Side-chain chemistry at a nanobody interface with a polyketide cyclase/dehydrase

This site on a polyketide cyclase/dehydrase from Mycobacteriales posed a mixed chemical problem. Its strands and neighbouring helices presented aromatic and aliphatic side chains among threonines, arginines and exposed backbone groups. A binder had to cover the greasy surface without leaving polar atoms buried and unpaired.

Target sequence: MNPARAERDLDESIRIHAAPDRVWSLLIDPRTMTQASPELFATTRRRRGPLRAGETFVGWNRNGLALWPTVNTVTAFDIGREIAWHTRSSGAVWTYTLTADADGTVLRERRRLPDGASATARLFARVLLGGIERHTDELSEHVSATLAWIKSAAESAPGDDRPE

Starting nanobody sequence: QVQLVETGGGLVQPGGSLRLSCTASGYTSDDYADNWVRQAPGKGLEWLSGIFLIGGNTYYVDSVKGRFTISRDNAKNTLYLQMNSLQPDDTAVYFCARAEGYFGAYIIAYWGQGTQVTVSS

The two are predicted to dock like this:
Amino acid sequence: MNPARAERDLDESIRIHAAPDRVWSLLIDPRTMTQASPELFATTRRRRGPLRAGETFVGWNRNGLALWPTVNTVTAFDIGREIAWHTRSSGAVWTYTLTADADGTVLRERRRLPDGASATARLFARVLLGGIERHTDELSEHVSATLAWIKSAAESAPGDDRPE
Amino acid sequence: QVQLVETGGGLVQPGGSLRLSCTASGYTSDDYADNWVRQAPGKGLEWLSGIFLIGGNTYYVDSVKGRFTISRDNAKNTLYLQMNSLQPDDTAVYFCARAEGYFGAYIIAYWGQGTQVTVSS
Repeated sequence: MNPARAERDLDESIRIHAAPDRVWSLLIDPRTMTQASPELFATTRRRRGPLRAGETFVGWNRNGLALWPTVNTVTAFDIGREIAWHTRSSGAVWTYTLTADADGTVLRERRRLPDGASATARLFARVLLGGIERHTDELSEHVSATLAWIKSAAESAPGDDRPE
Repeated sequence: QVQLVETGGGLVQPGGSLRLSCTASGYTSDDYADNWVRQAPGKGLEWLSGIFLIGGNTYYVDSVKGRFTISRDNAKNTLYLQMNSLQPDDTAVYFCARAEGYFGAYIIAYWGQGTQVTVSS
């Protein structure tokens, strides 16, 4: 067993040739994550419009033939700089941080497990997702894909602020 | 063990409506979710909407929110998808799929044969 590998932080960045306000508008649009993520394909929310601080929403996830909901709470919300949410079942904290630079924005995506992988998360991954280490490796690839999608969306919207 | 049969597909003009039905027969568990999934020509499967037997919770993907409505008549063991404001991009084979509950997730166990929906002027 290799618990340290399964509990590792996922931490990647990408340079986006767009203003931080443009990237921020995408991050707080829940449709961005359902389009950008290989796993998260739908959300259920009690309200319309952008994500906001303290909001709880259900994320719907698929991997192969498995389908599962997650309950997520927005735990950090620094307008134009950072949004984070905590996933109840796994204990994961997903964080998106924006840093402006001369040519645009650096977007950083992190997944942390502050209390390690729970026994429930390990059992779930073992039975349904090919093991916690395999699923963590897939999530690392998913982080890269999510960042690339957001970069493409932010850079391809000529002359307006509206997401695709 | 469980058989799913879709009906209600066909040819419709853009802006039109269709209601798909999926009738289930045979034995199944007490904890399942029924889903509508489509496959457009030359593309992979797209999960559209689902409804859970326990609690009646639903989900919709963004591309169909506000246009499509999933529902179920438990007495008739029938799943429905009301599709409004149809556009050419909605052209696909539509499948119903039943996922049975397992360790906090739902695993797709049964598929219908699919029904063709074509949106064309």

All structures and binding changes described here were computed predictions, not measurements. Residues are numbered sequentially along each chain rather than by an antibody scheme, and they belong to the nanobody unless marked as the target's. Each variant was built on and compared with the baseline, meaning the best design up to that point.

In the starting model, the CDR3 residues Y106 and I108 formed backbone-to-backbone hydrogen bonds with target L67 and L65, respectively. Nearby, A105 lay against target F124, and I107 against target A66 and L128. In CDR2, F52 and Y59 both met target W60, and Y59 also covered target F41. The framework contributed too: W47 and V61 touched target F41, while D62 and K65 formed hydrogen bonds with target T34 and the backbone of target T43.

The first variant, Y59W+I108Y, underperformed the starting design in silico. Y59 had rested on target F41 and W60, and the I108 side chain on target L65. The variant could not be placed reliably on the target, so its new contacts were unknown. Both replacements were bulkier and may have crowded their partners, but their effects could not be separated.

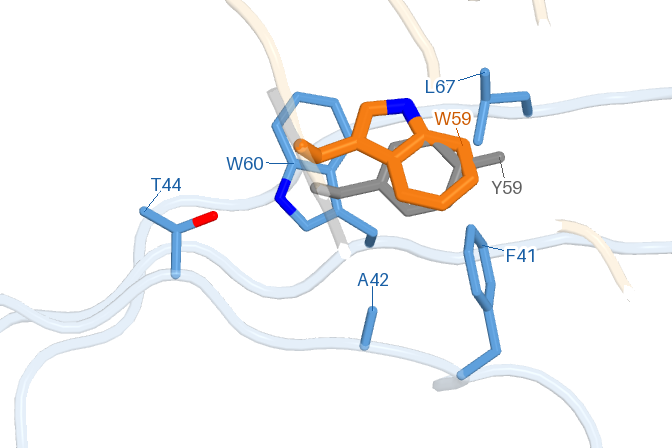
Y59W is shown with target F41, W60 and L67, with the old side chain in gray, the new one in orange and target residues in blue. In every panel, a dashed line is a polar contact in that particular model; the discussion ignores those that don't recur across predictions.

T58N+Y106W was predicted to weaken binding greatly. Both original residues had made hydrogen bonds involving backbone, T58 with target T44 and Y106 with target L67, and no dependable pose emerged after the change. Such bonds can survive a substitution in principle, but a larger ring like tryptophan's may shift the chain out of alignment.

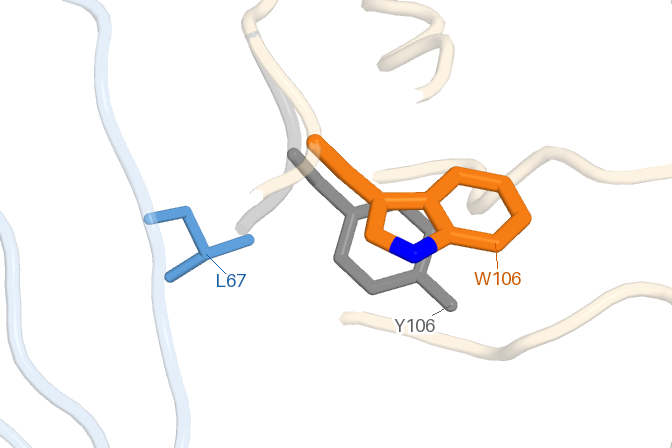
Y106W is overlaid on the baseline pose beside target L67.

With N35Q+Y106R, the nanobody underperformed by a wide margin in silico. N35 in CDR1 had only grazed target L67, the residue whose backbone paired with Y106, and the variant's placement was uncertain. Either the longer amide at 35 or the positive charge at 106 could have disturbed the fit around that leucine. The starting design remained the baseline.

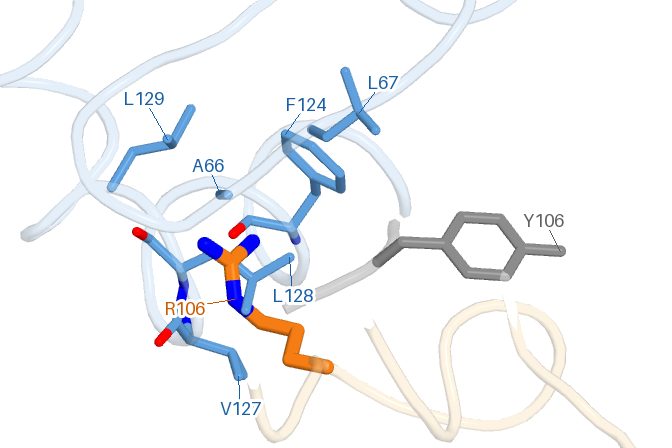
Y106R is overlaid on the baseline pose among target A66, L67, F124, V127 and L128.

The single substitution A33L, in CDR1, was predicted to strengthen binding. Alanine had made no consistent contact, whereas leucine reached just far enough to brush target W60. Elsewhere, I108 gained packing against target L67. The direct contact was light, so the benefit may have come partly from neighbouring residues settling more closely onto this hydrophobic patch. A33L was carried forward.

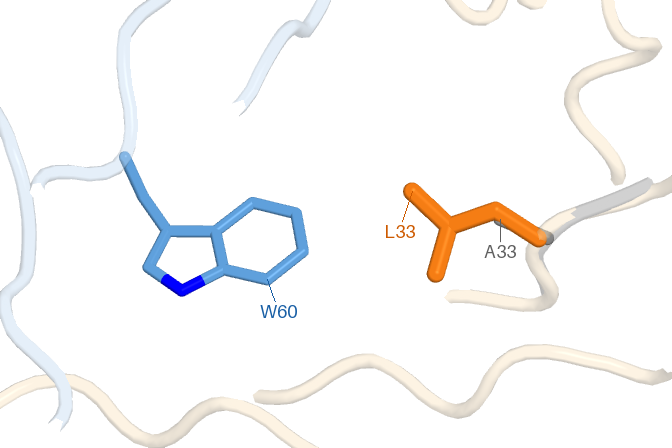
A33L is shown beside target W60.

Y106R, made alone on the new baseline, was predicted to impair binding severely. Tyrosine had maintained its backbone bond with target L67, while the arginine variant had no credible pose. This time the loss could be assigned to one substitution. A plausible reason was that a flexible, charged side chain suited these largely nonpolar surroundings poorly, even though the position's identified contact ran through the backbone.

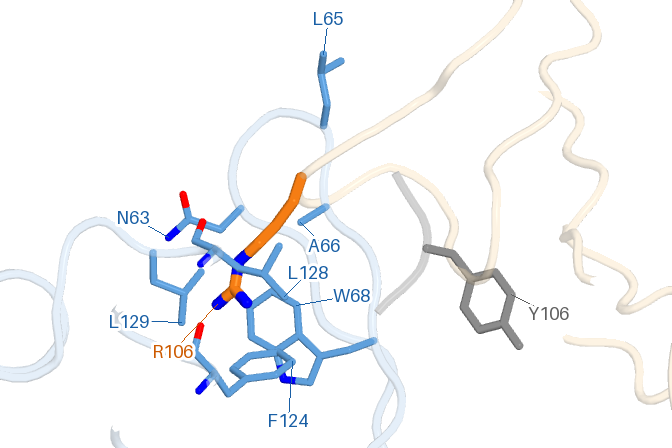
Y106R is overlaid on the baseline pose near target L65, A66, W68, F124 and L128.

T58N+Y106F left predicted binding essentially unchanged. In this baseline T58 only skimmed target T44, and N58 made a backbone hydrogen bond to it. F106 kept the backbone pairing with target L67. Unless opposing effects cancelled, the tyrosine hydroxyl was dispensable and asparagine was acceptable at 58, which pointed to tryptophan as the likelier problem in T58N+Y106W. Neither substitution was retained.

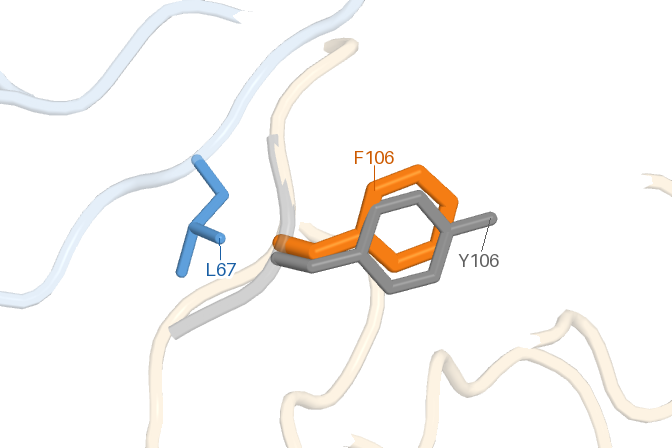
Y106F is shown beside target L67.

Y59A, in CDR2, underperformed heavily in silico. The tyrosine ring had lain across target F41 and W60, and cutting it back to a methyl group left no reliable model of the complex. Aromatic side chains offer broad faces that exclude water when they meet, and alanine was probably much too small to cover this pair.

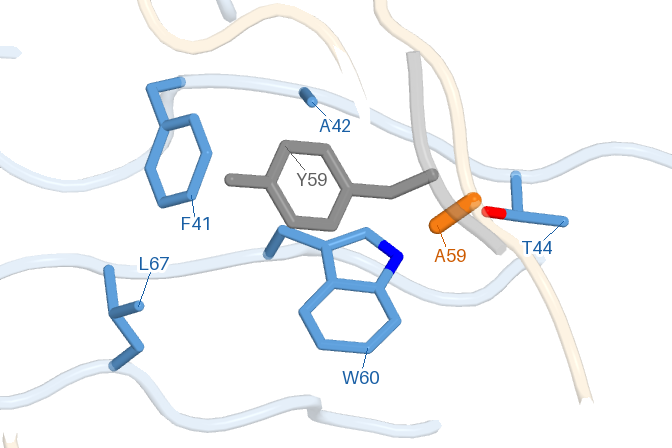
Y59A is shown with target F41, A42, T44, W60 and L67.

The pair L33A+A109L was predicted to weaken binding. Returning position 33 to alanine removed the light touch on target W60, and position 109 in CDR3 made no lasting contact as either alanine or leucine. The result agreed with the earlier benefit of L33, although a separate effect of A109L could not be excluded.

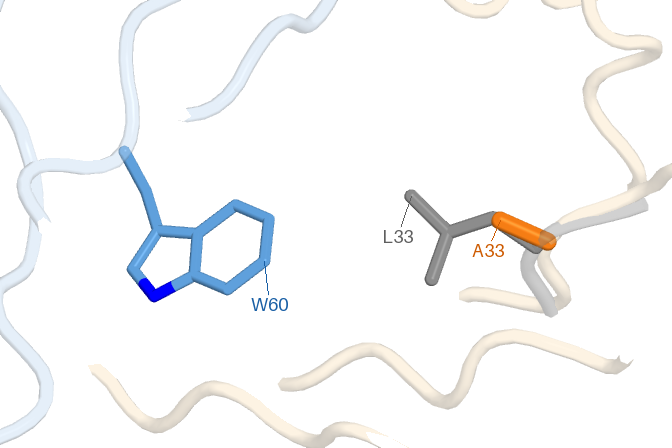
L33A is shown beside target W60.

For F52W+Y106F, the prediction was sharply impaired binding. F52 had leaned on target W60 and Y106 had paired with target L67, but the variant's geometry was too uncertain to interpret. Because Y106F had been tolerated alongside T58N, suspicion fell mainly on F52W. Its larger indole may not have fitted next to target W60, which L33 and Y59 also approached.

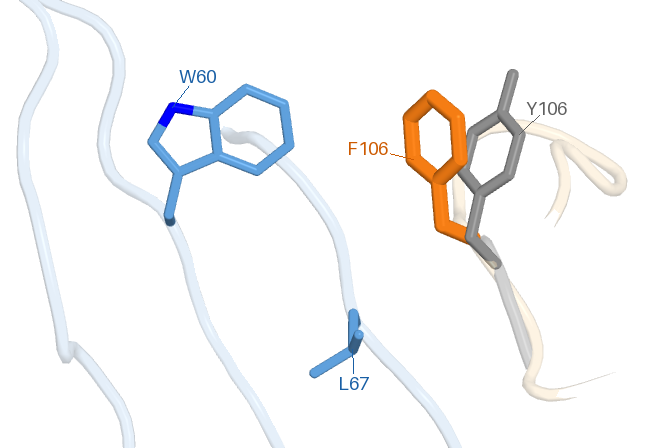
Y106F is shown with target W60 and L67.

F52M+L53G, at adjacent CDR2 positions, outperformed the baseline in silico. Methionine preserved the packing on target W60, and position 53 had no steady contact before or after. The gains appeared elsewhere: L33 now packed against target W60 and L67, and framework W47 against target L67. A more pliable side chain at 52, a more flexible backbone at 53, or both may have let the surfaces close together. Both substitutions joined A33L in the baseline.

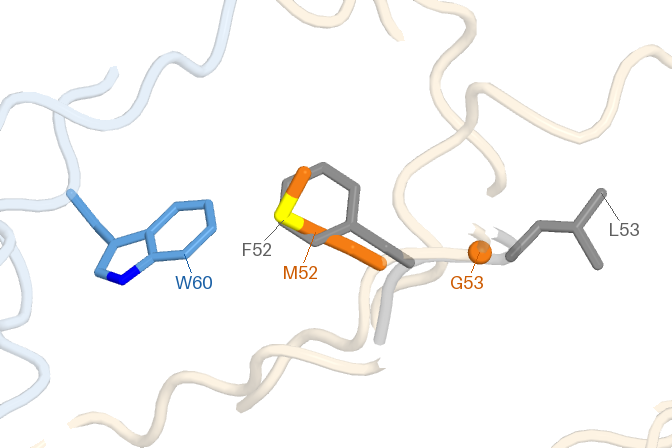
F52M and L53G are shown with target W60.

M52G made no appreciable difference to predicted binding. Removing the side chain abolished its contact with target W60, while F103 in CDR3 gained packing on target V127. The new contact may have offset the lost one, or position 52 may have contributed little once L33 and Y59 covered the tryptophan. The baseline kept M52.

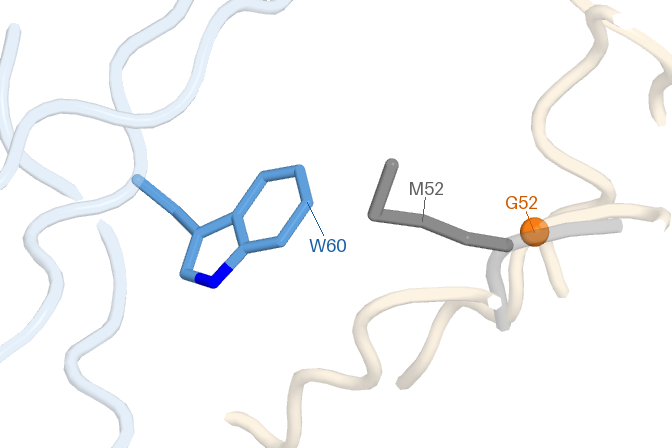
M52G is shown beside target W60.

In CDR3, F103N+I107L was predicted to weaken binding drastically. F103 had lightly touched target F124, and I107 had nestled against target A66 and L128. No trustworthy pose was obtained for the variant. Asparagine put a polar amide near a hydrophobic helix, and leucine moved the side-chain branch point between the residues that paired with the target backbone. Either change could have been responsible.

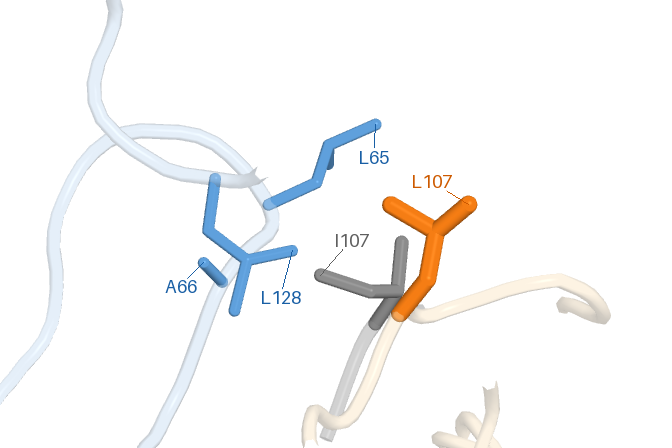
I107L is overlaid on the baseline pose with target L65, A66 and L128.

M52P+N57D, in CDR2, was predicted to improve binding. Proline gave up methionine's packing on target W60, whereas D57 made glancing contacts with target T44, V58 and W60 where asparagine had made no steady ones. F103 also gained packing on target V127, but that had happened with M52G without a net benefit. Proline may have held the loop in a useful shape, though the contacts did not clearly explain the gain or show which substitution produced it. Both were carried forward.

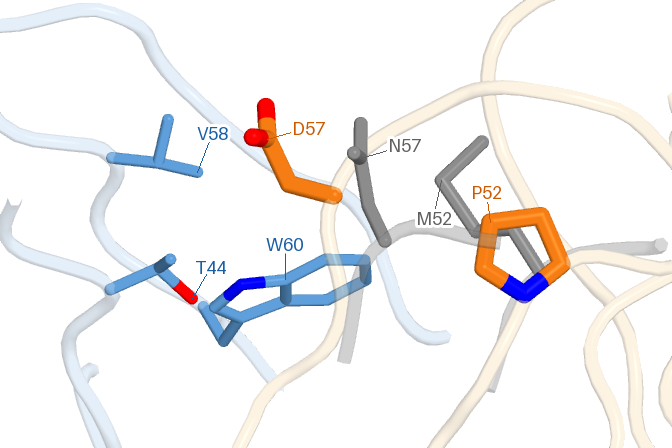
M52P and N57D are shown with target T44, V58 and W60.

L33V+G104A greatly underperformed this baseline in silico. L33 had bridged target W60 and L67, while G104 in CDR3 had sat at the edge of target W68 and F124. The variant could not be positioned with confidence. Valine may have been too short to span the patch, and even an added methyl at 104 could have clashed or disfavored a backbone shape accessible to glycine.

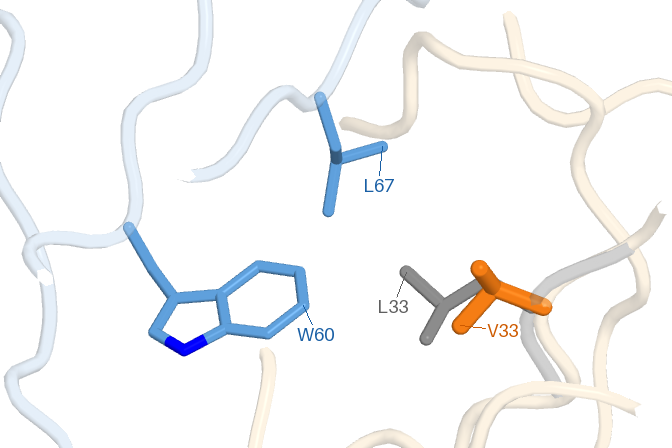
L33V is overlaid on the baseline pose with target W60 and L67.

Y106K+I107A was predicted to impair binding severely. Y106 had supplied the backbone bond to target L67 and I107 had packed on target A66, but the variant yielded no convincing arrangement. Lysine repeated the positive charge of Y106R, and alanine removed most of a hydrophobic side chain next door, so both were plausible causes. The baseline was unchanged.

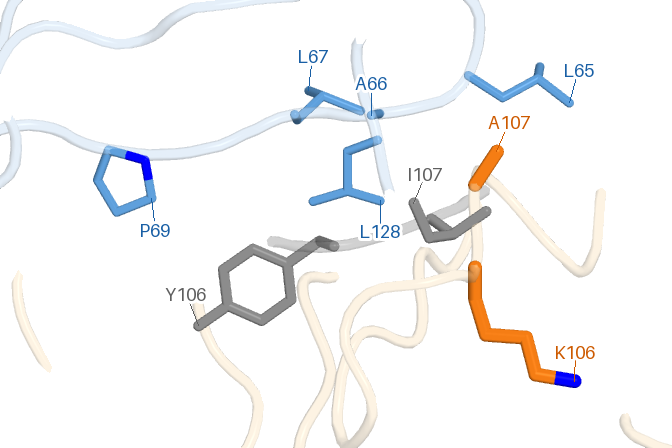
Y106K and I107A are overlaid on the baseline pose with target L65, A66, L67, P69 and L128.

The best design of the series was A33L+F52P+L53G+N57D relative to the start. It far outperformed the starting nanobody in silico, and its interface was modelled with confidence.

Final nanobody sequence: QVQLVETGGGLVQPGGSLRLSCTASGYTSDDYLDNWVRQAPGKGLEWLSGIPGIGGDTYYVDSVKGRFTISRDNAKNTLYLQMNSLQPDDTAVYFCARAEGYFGAYIIAYWGQGTQVTVSS

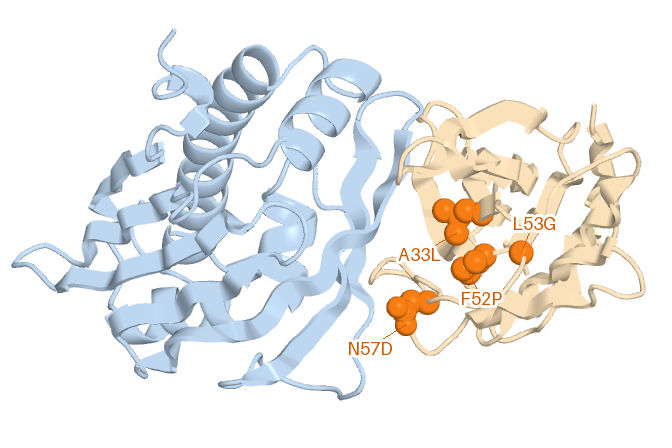
The whole final complex is shown with the target in pale blue, the nanobody in pale orange and the side chains that differ from the start as orange spheres.

Taken together, the predictions favored close hydrophobic coverage of target F41, W60 and L67. An aromatic ring at 59 and a leucine at 33 had the clearest support, since each was tested by a single substitution. Framework W47 added packing on target R62 and L67, while T58, D62 and K65 provided hydrogen bonds to target T44, T34 and T43. Position 52 did not need to touch the target, and the best-ranked CDR2 combined P52, G53 and D57, whose individual contributions remained unresolved.

In CDR3, the favored designs kept the backbone pairing of positions 106 and 108 with target L67 and L65, with tyrosine or phenylalanine at 106 and isoleucines at 107 and 108. In the final model, Y102, F103 and A105 laid nonpolar surface against the target helix bearing L123, F124, V127 and L128. The predictions argued most directly against arginine at 106 and against removing the ring at 59. With less certainty, because the substitutions came in pairs, they also disfavored tryptophan at 52, 59 or 106, lysine at 106, tyrosine at 108, valine at 33, a polar residue at 103, and replacement of G104 or I107.